# Swapping residues in an antibody against a DUF5348 protein

The starting design is an antibody Fv whose VH and VL domains close around an exposed loop of a DUF5348 domain-containing protein from Bacillaceae. Nothing here was measured: every structure and outcome is a computed prediction.

Target: MEYGYMIWSPFDEQWVVRVDQDTHVMQFSMPFDLRIHGHFYEVNLWKDSVWHVFLGGVRFNLSCSEVYRIRLDESTLFFPDIPDENLPF

Starting Fv: VH: EVQLQQSGAELVRPGALVKLSCKASGFTITSYGMHWVKQRPEQGLELIGWITRYDLETIYDPKFQDKASITADTSSNTAYLQLSSLTSEDTAVYYCARGEWSSLGYWGQGTTLTVSS VL: DIKMTQSPSSMSASLGESVTITCKASRDIFDLLSWYQQKPWKSPKTLIYYADNRRDGVPSRFSGSGSGQDYSLTISSLESDDTATYYCLQSFDTSATFGSGTKLELK

Here is the predicted structure of the unmutated complex.
Amino acid sequence: MEYGYMIWSPFDEQWVVRVDQDTHVMQFSMPFDLRIHGHFYEVNLWKDSVWHVFLGGVRFNLSCSEVYRIRLDESTLFFPDIPDENLPF
Amino acid sequence: EVQLQQSGAELVRPGALVKLSCKASGFTITSYGMHWVKQRPEQGLELIGWITRYDLETIYDPKFQDKASITADTSSNTAYLQLSSLTSEDTAVYYCARGEWSSLGYWGQGTTLTVSS
Amino acid sequence: DIKMTQSPSSMSASLGESVTITCKASRDIFDLLSWYQQKPWKSPKTLIYYADNRRDGVPSRFSGSGSGQDYSLTISSLESDDTATYYCLQSFDTSATFGSGTKLELK
Repeated sequence: MEYGYMIWSPFDEQWVVRVDQDTHVMQFSMPFDLRIHGHFYEVNLWKDSVWHVFLGGVRFNLSCSEVYRIRLDESTLFFPDIPDENLPF
Repeated sequence: EVQLQQSGAELVRPGALVKLSCKASGFTITSYGMHWVKQRPEQGLELIGWITRYDLETIYDPKFQDKASITADTSSNTAYLQLSSLTSEDTAVYYCARGEWSSLGYWGQGTTLTVSS
Repeated sequence: DIKMTQSPSSMSASLGESVTITCKASRDIFDLLSWYQQKPWKSPKTLIYYADNRRDGVPSRFSGSGSGQDYSLTISSLESDDTATYYCLQSFDTSATFGSGTKLELK
């Protein structure tokens, strides 16, 4: 289990995670623990017009201006990646 | 090979309007944010704004909100920076850059704009 | 509005030495910081992203470090080709801010 921060990258229009001085791109459907008001909830990251999670089945909207404390298994992290399959990286 | 080819140098009069271009090759511009950066002589780099990938929304630094207009033409794979009501303060080199990894990964060669009375 | 304080503004160093350039943000930017090299009359070239990740093709003698508000670029084993101006950029908010630059000259 690793503790980190989930930060919105305006340039990349995606959430990135910083853990122990490593930065990873969040997988859209991978579970992680999100800390809200001192408690960790196991959630998945979803998007319609707004990024959100479900805390015990209740919708909670994320703000791209907020930094969220998270906890996750290292197996849920991706290294920074090239999302466009047609470009050399 | 990723390349950003910018339009040639411009010499214009105060009060004029200019449209600078940045043609991308080696990638599709709608897959990345396309940024514009200003560099005046004796001054550092300033981000003007960018056009977002996919939704093509524009985000401007407040300093440039009433000065700059950023657009993209997906059919020609080209981003544009339009500057209006030009003054001597707009004399600068303007760069386009492709956004990636929360950074500006690839840069155009720059376009020199000179606003002369 | 996030202020980036870059220092020193200029410096001279000898071949083979190591130098360190610093950027201090006015708030925590959570490692959303990048480093650029610009030679006269040329476009900037990206060296480091996410505070400490080198882009492919950048020599290993360039290294980034830091967290929170305090970030550094270290250039070891200086070569004459390293004469340039170096900039940091915070990209944590939509009003992304460059540092004022550090002009490095080799003696």

Numbering is sequential along each chain. Antibody residues are marked VH or VL, and unmarked ones belong to the target.

The loop's F11 sits among VH H35, L47, W50 and L104 and VL L89, S91 and A96. VH CDR-H3 hydrogen-bonds to S9 and D12. Nearby, VL F30 covers Y5, I7 and V67, while VL D31 and D52 form salt bridges with R18. Each mutant is compared with the parent sequence, the best design so far.

## VH R98V with VL D31Q/Y50L

What follows from replacing two charges and a tyrosine? The mutant ranks worse. VL Q31 trades the R18 salt bridge for a hydrogen bond to Y5. VL L50 reaches V16 but lacks the hydroxyl to bond with D12, a possible cost. VH 98 has no stable contact either way.

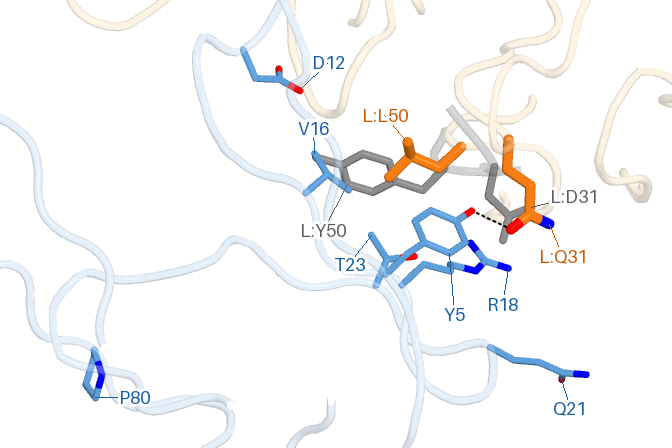
VL Y50L and D31Q near Y5, D12, V16 and R18, with old side chains gray, new ones orange and target residues blue. Throughout, dashed lines are the polar contacts of just the one model drawn; the text follows the consensus of the predictions, so the two can differ.

## VH E57N with VL D52S

How does the Fv fare with these acids neutralized? It is predicted to bind better, and becomes the parent sequence. VL S52 gives up a salt bridge and only grazes R18 and Q21, while VH 57 stays out of contact. The contacts don't explain the gain, though less negative charge may suit this acidic target.

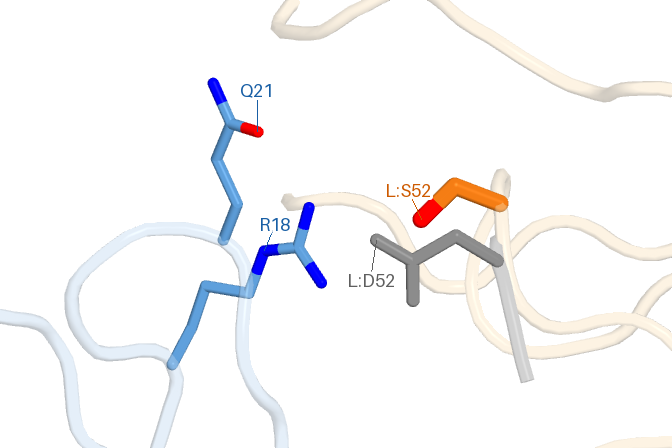
VL D52S beside R18 and Q21.

## VH G33S/G105A with VL L32F

What do three larger side chains do? They are expected to help, and all are carried forward. In CDR-H1, VH S33 adds a hydrogen bond to the F11 backbone. In CDR-L1, VL F32 lies across I7, W8, S9 and V16, a strand surface the leucine hardly reached. Either could account for the gain; VH A105 has no lasting contact.

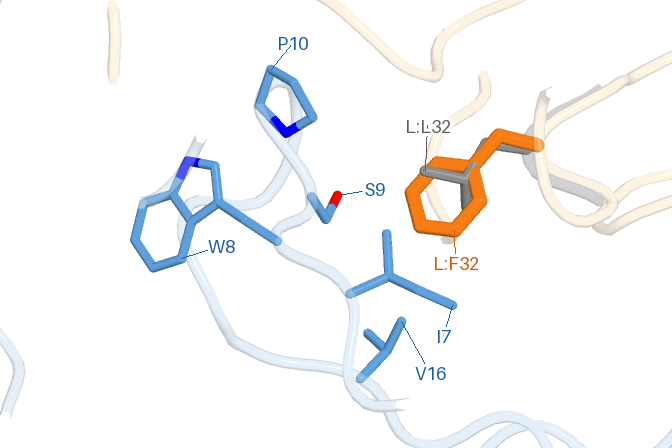
VL L32F with I7, W8, S9 and V16.

## VH G99A with VL D31G/N53K

Does shifting contacts among three loops matter? The mutant ranks about level, so the parent sequence stays. VH A99 meets F11 and VL K53 reaches F79. VL G31 loses the R18 salt bridge, but the VL F30 backbone now bonds to R18. Gains and losses may cancel.

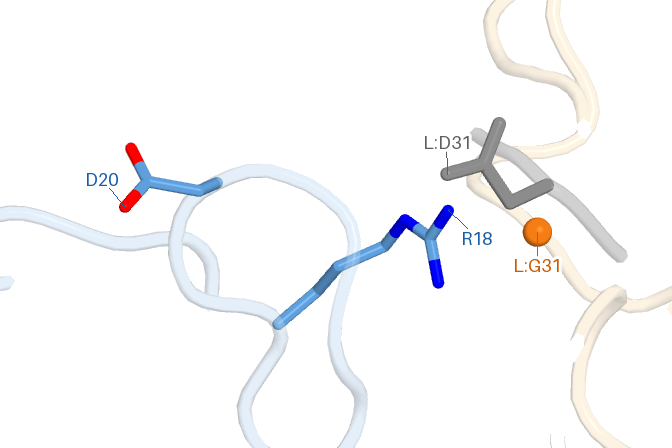
VL D31G near R18 and D20.

## VH S33Y/W50Y

What happens with two tyrosines beside the target loop? The mutant ranks far worse, with no reliable placement on the target. VH S33 had bonded to the F11 backbone, and VH W50 had covered P10 and F11. Crowding at VH 33 or lost ring surface at VH 50 could be responsible.

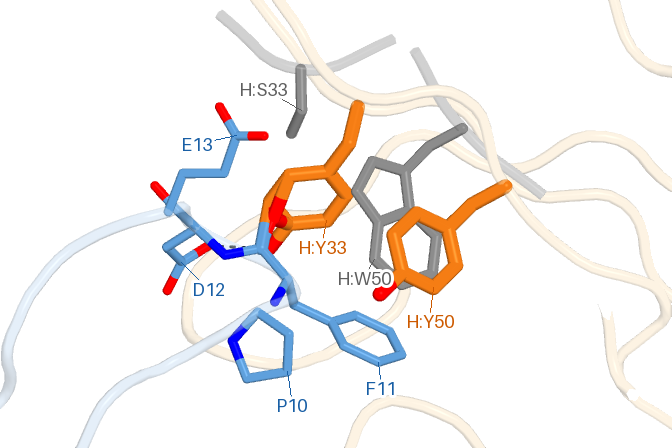
VH S33Y and W50Y around P10, F11, D12 and E13.

## VH E100Q/W101H with VL D31G

What comes of two CDR-H3 swaps and a CDR-L1 glycine? Predicted binding improves, making this the parent sequence. VH Q100 hydrogen-bonds to D84, which the glutamate might have repelled. VH H101 keeps the tryptophan's backbone bond to D12. As VL G31 drops its salt bridge, R18 gains contact with VL F32 and the VL F30 backbone. No swap can be credited alone.

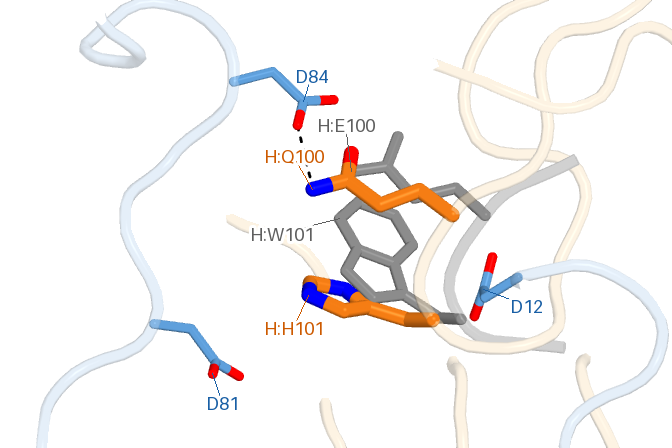
VH W101H and E100Q near D12, D81 and D84.

## VH W50L with VL F30L/F32W

What is the effect of resizing three aromatic residues? The mutant is predicted to bind far worse, and no dependable complex emerges. VH W50 had covered P10 and F11, and the VL phenylalanines had spanned the surface around I7. Leucines may cover too little, or the new tryptophan may not fit.

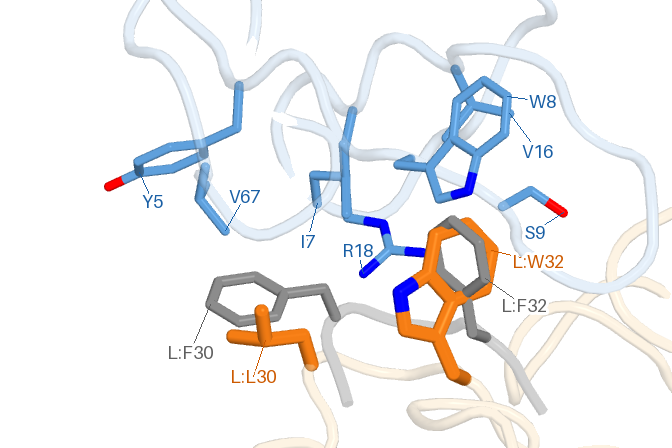
VL F32W and F30L by Y5, I7, V16 and V67.

## VH S102T/L104Y with VL S52N

How does extra bulk with polar groups fare? It is expected to hurt. VH T102 keeps the serine's bonds and adds one to D12, VH Y104 still meets F11, and VL N52 gains bonds to R18 and Q21. However, VH L47 leaves F11 and VL F32 leaves R18, suggesting a disturbed fit.

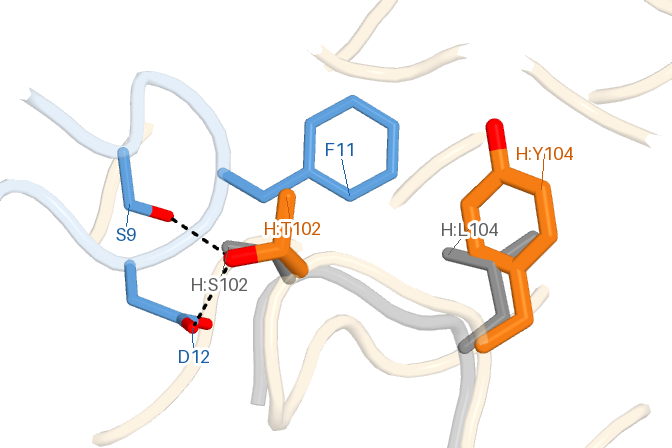
VH S102T and L104Y beside S9, F11 and D12.

## VH S33H/Y106A with VL L89F

What do two more rings near F11 bring? The mutant ranks far worse. VH H33 adds contacts with P10 and E13, and VL F89 still touches F11, but VH W50 loses P10. VH A106 gives up faint contact with D84 and E85. The pocket may be overfilled.

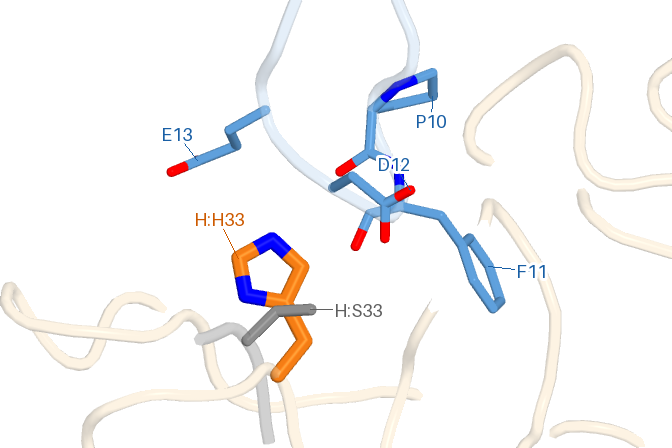
VH S33H against P10, F11 and E13.

## VH S33T with VL F30Y

Do an added methyl and hydroxyl register? Predicted binding is essentially unchanged, and neither swap is kept. VH T33 preserves the F11 backbone bond and also touches E13. VL Y30 covers Y5, I7 and V67 as before. These close relatives appear to do the same jobs.

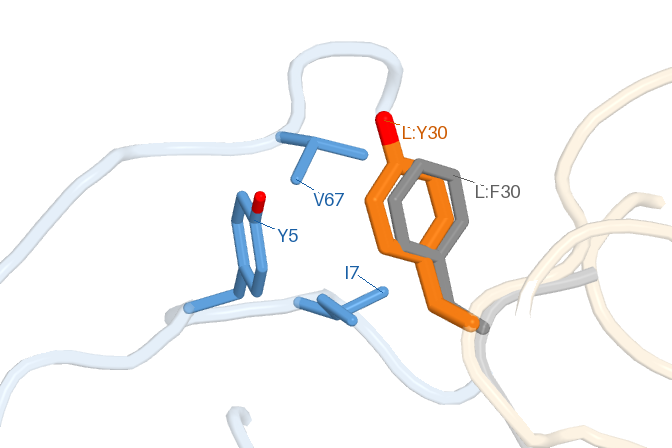
VL F30Y with Y5, I7 and V67.

## VH R98V/S102H with VL L89Y

How does the Fv respond to new rings by the loop and one less arginine? It ranks far worse, with its position left uncertain. VH S102 had bonded to S9 and D12, VL L89 had lined the F11 pocket, and VH R98 had come to pair with D84. Crowding around the loop is a plausible cause.

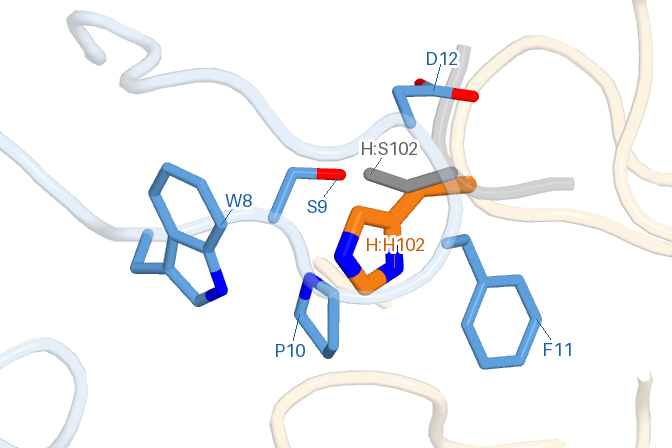
VH S102H near S9, F11 and D12.

## VH H35Y/L104W with VL F30V

What if the pocket lining grows while VL 30 shrinks? Binding is predicted to be far worse, and no trustworthy arrangement appears. VH H35 and L104 both touched F11, so larger rings may take its space. Valine probably also covers less of Y5, I7 and V67.

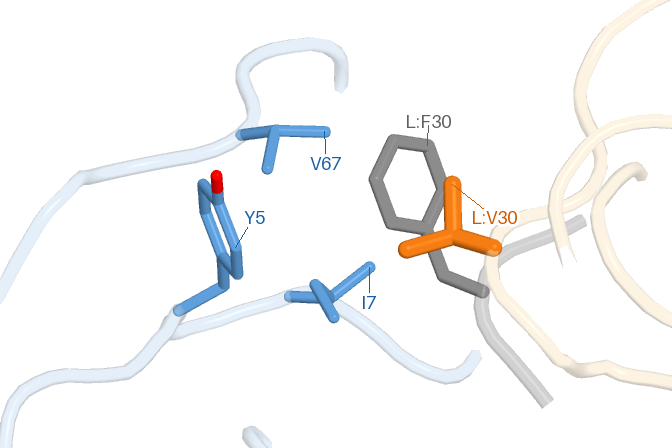
VL F30V near Y5, I7 and V67.

## VH S31D/R53P with VL S95Q

What does a proline in CDR-H2 change? The mutant ranks much the same and is not carried forward. VH P53 rests against E13, giving up the arginine's hydrogen bonds to D12, E13 and Q14, which therefore seem dispensable here. VH 31 and VL 95 remain without stable contacts.

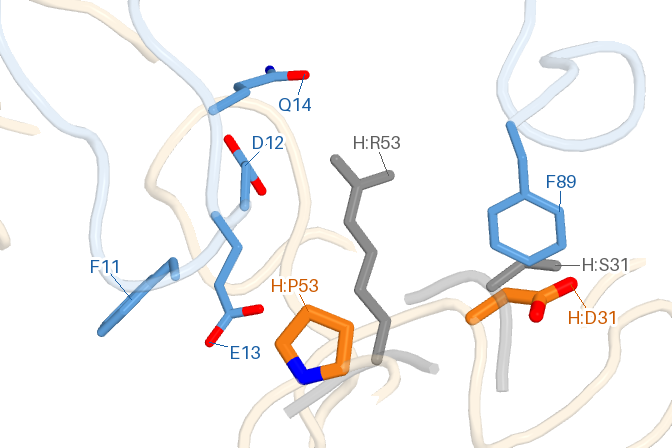
VH R53P and S31D with D12, E13 and Q14.

## VH T52P with VL S91R

How do a proline and an arginine fare around the loop? The pair is expected to hurt badly. VH P52 nearly loses the threonine's contact with E13. VL R91 still touches F11, but VH L47 no longer does. A long, charged side chain probably suits this greasy pocket poorly, though the proline may contribute.

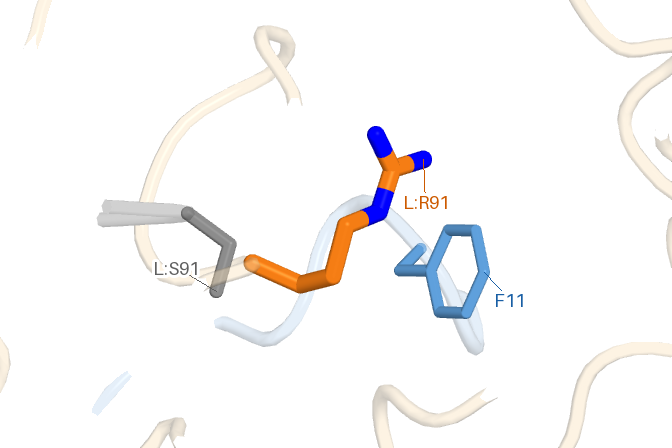
VL S91R beside F11.

## VH S102T with VL F92I/D93N

Where does reworking both CDR3 loops lead? To a mutant that ranks worse. VL N93, replacing an aspartate that only brushed P10, bonds to the backbones of W8, C64 and E66. Meanwhile VL I92 keeps I7 but loses V67, and VH T102 loses the bond to S9. These losses may outweigh the new bonds.

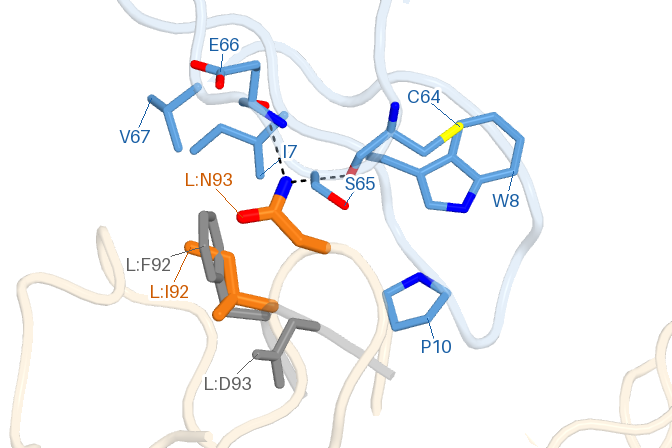
VL D93N and F92I near I7, W8, C64, E66 and V67, with the old binder laid onto the new pose.

## VH Y106I with VL F30L/F32K

What happens when three aromatic rings go? The mutant is predicted to bind far worse. VL K32 bonds to the W8 backbone but abandons I7, V16 and R18, plausibly leaving a nonpolar patch uncovered. VL L30 keeps its nonpolar partners but loses the backbone bond to R18. VH 106 stays marginal, now grazing only E85.

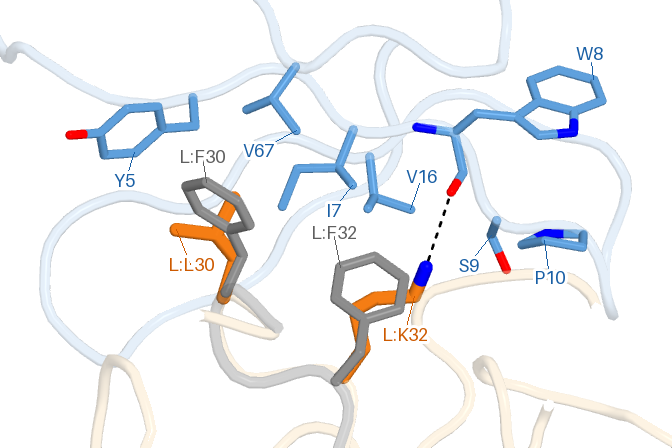
VL F32K and F30L by I7, W8, V16 and V67.

## VH R98S with VL S52A

Do these smaller side chains make a difference? The ranking hardly moves, and the parent sequence stays. VH S98 loses the salt bridge to D84, so that pairing appears optional. VL A52 skims Q21, as the serine did.

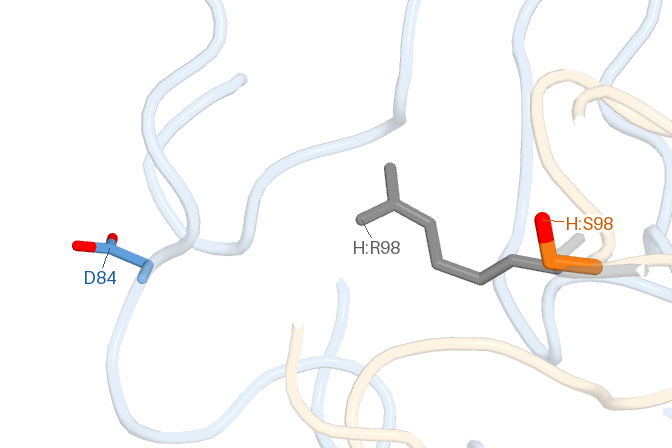
VH R98S near D84.

## The resulting design

The best design carries VH G33S/E57N/E100Q/W101H/G105A and VL D31G/L32F/D52S. It ranks far better than the start, and its interface is predicted with confidence.

Final Fv: VH: EVQLQQSGAELVRPGALVKLSCKASGFTITSYSMHWVKQRPEQGLELIGWITRYDLNTIYDPKFQDKASITADTSSNTAYLQLSSLTSEDTAVYYCARGQHSSLAYWGQGTTLTVSS VL: DIKMTQSPSSMSASLGESVTITCKASRDIFGFLSWYQQKPWKSPKTLIYYASNRRDGVPSRFSGSGSGQDYSLTISSLESDDTATYYCLQSFDTSATFGSGTKLELK

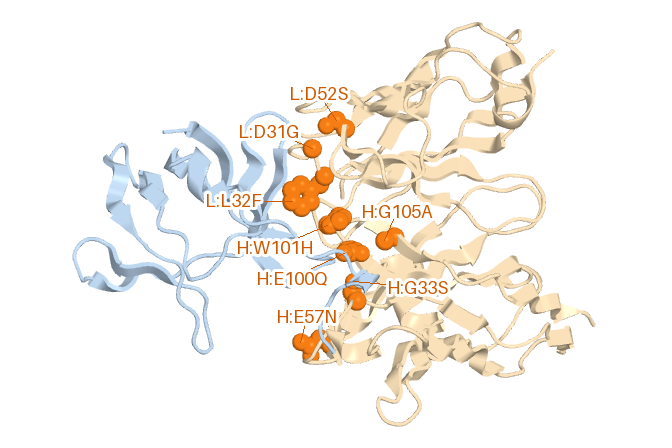
The final complex, with the target pale blue, the binder pale orange and side chains that differ from the start as orange spheres.

## What this target wants

Because the swaps came in groups, preferences at single positions are inferences. The predictions favor a snug pocket for F11, lined by VH H35, W50 and L104 and VL L89 and S91. At its rim, they favor serine or threonine at VH 33 to bond with the F11 backbone, and serine at VH 102 for S9 and D12.

Over the surface around I7, they favor aromatic rings: phenylalanine or tyrosine at VL 30, and phenylalanine at VL 32 and 92. Neutral glutamine at VH 100 suits D84, while the salt bridges to R18 and D84 look expendable.

The predictions argue against adding bulk or charge inside the F11 pocket, enlarging VH 102, or removing the VL rings, even when the mutant gains hydrogen bonds.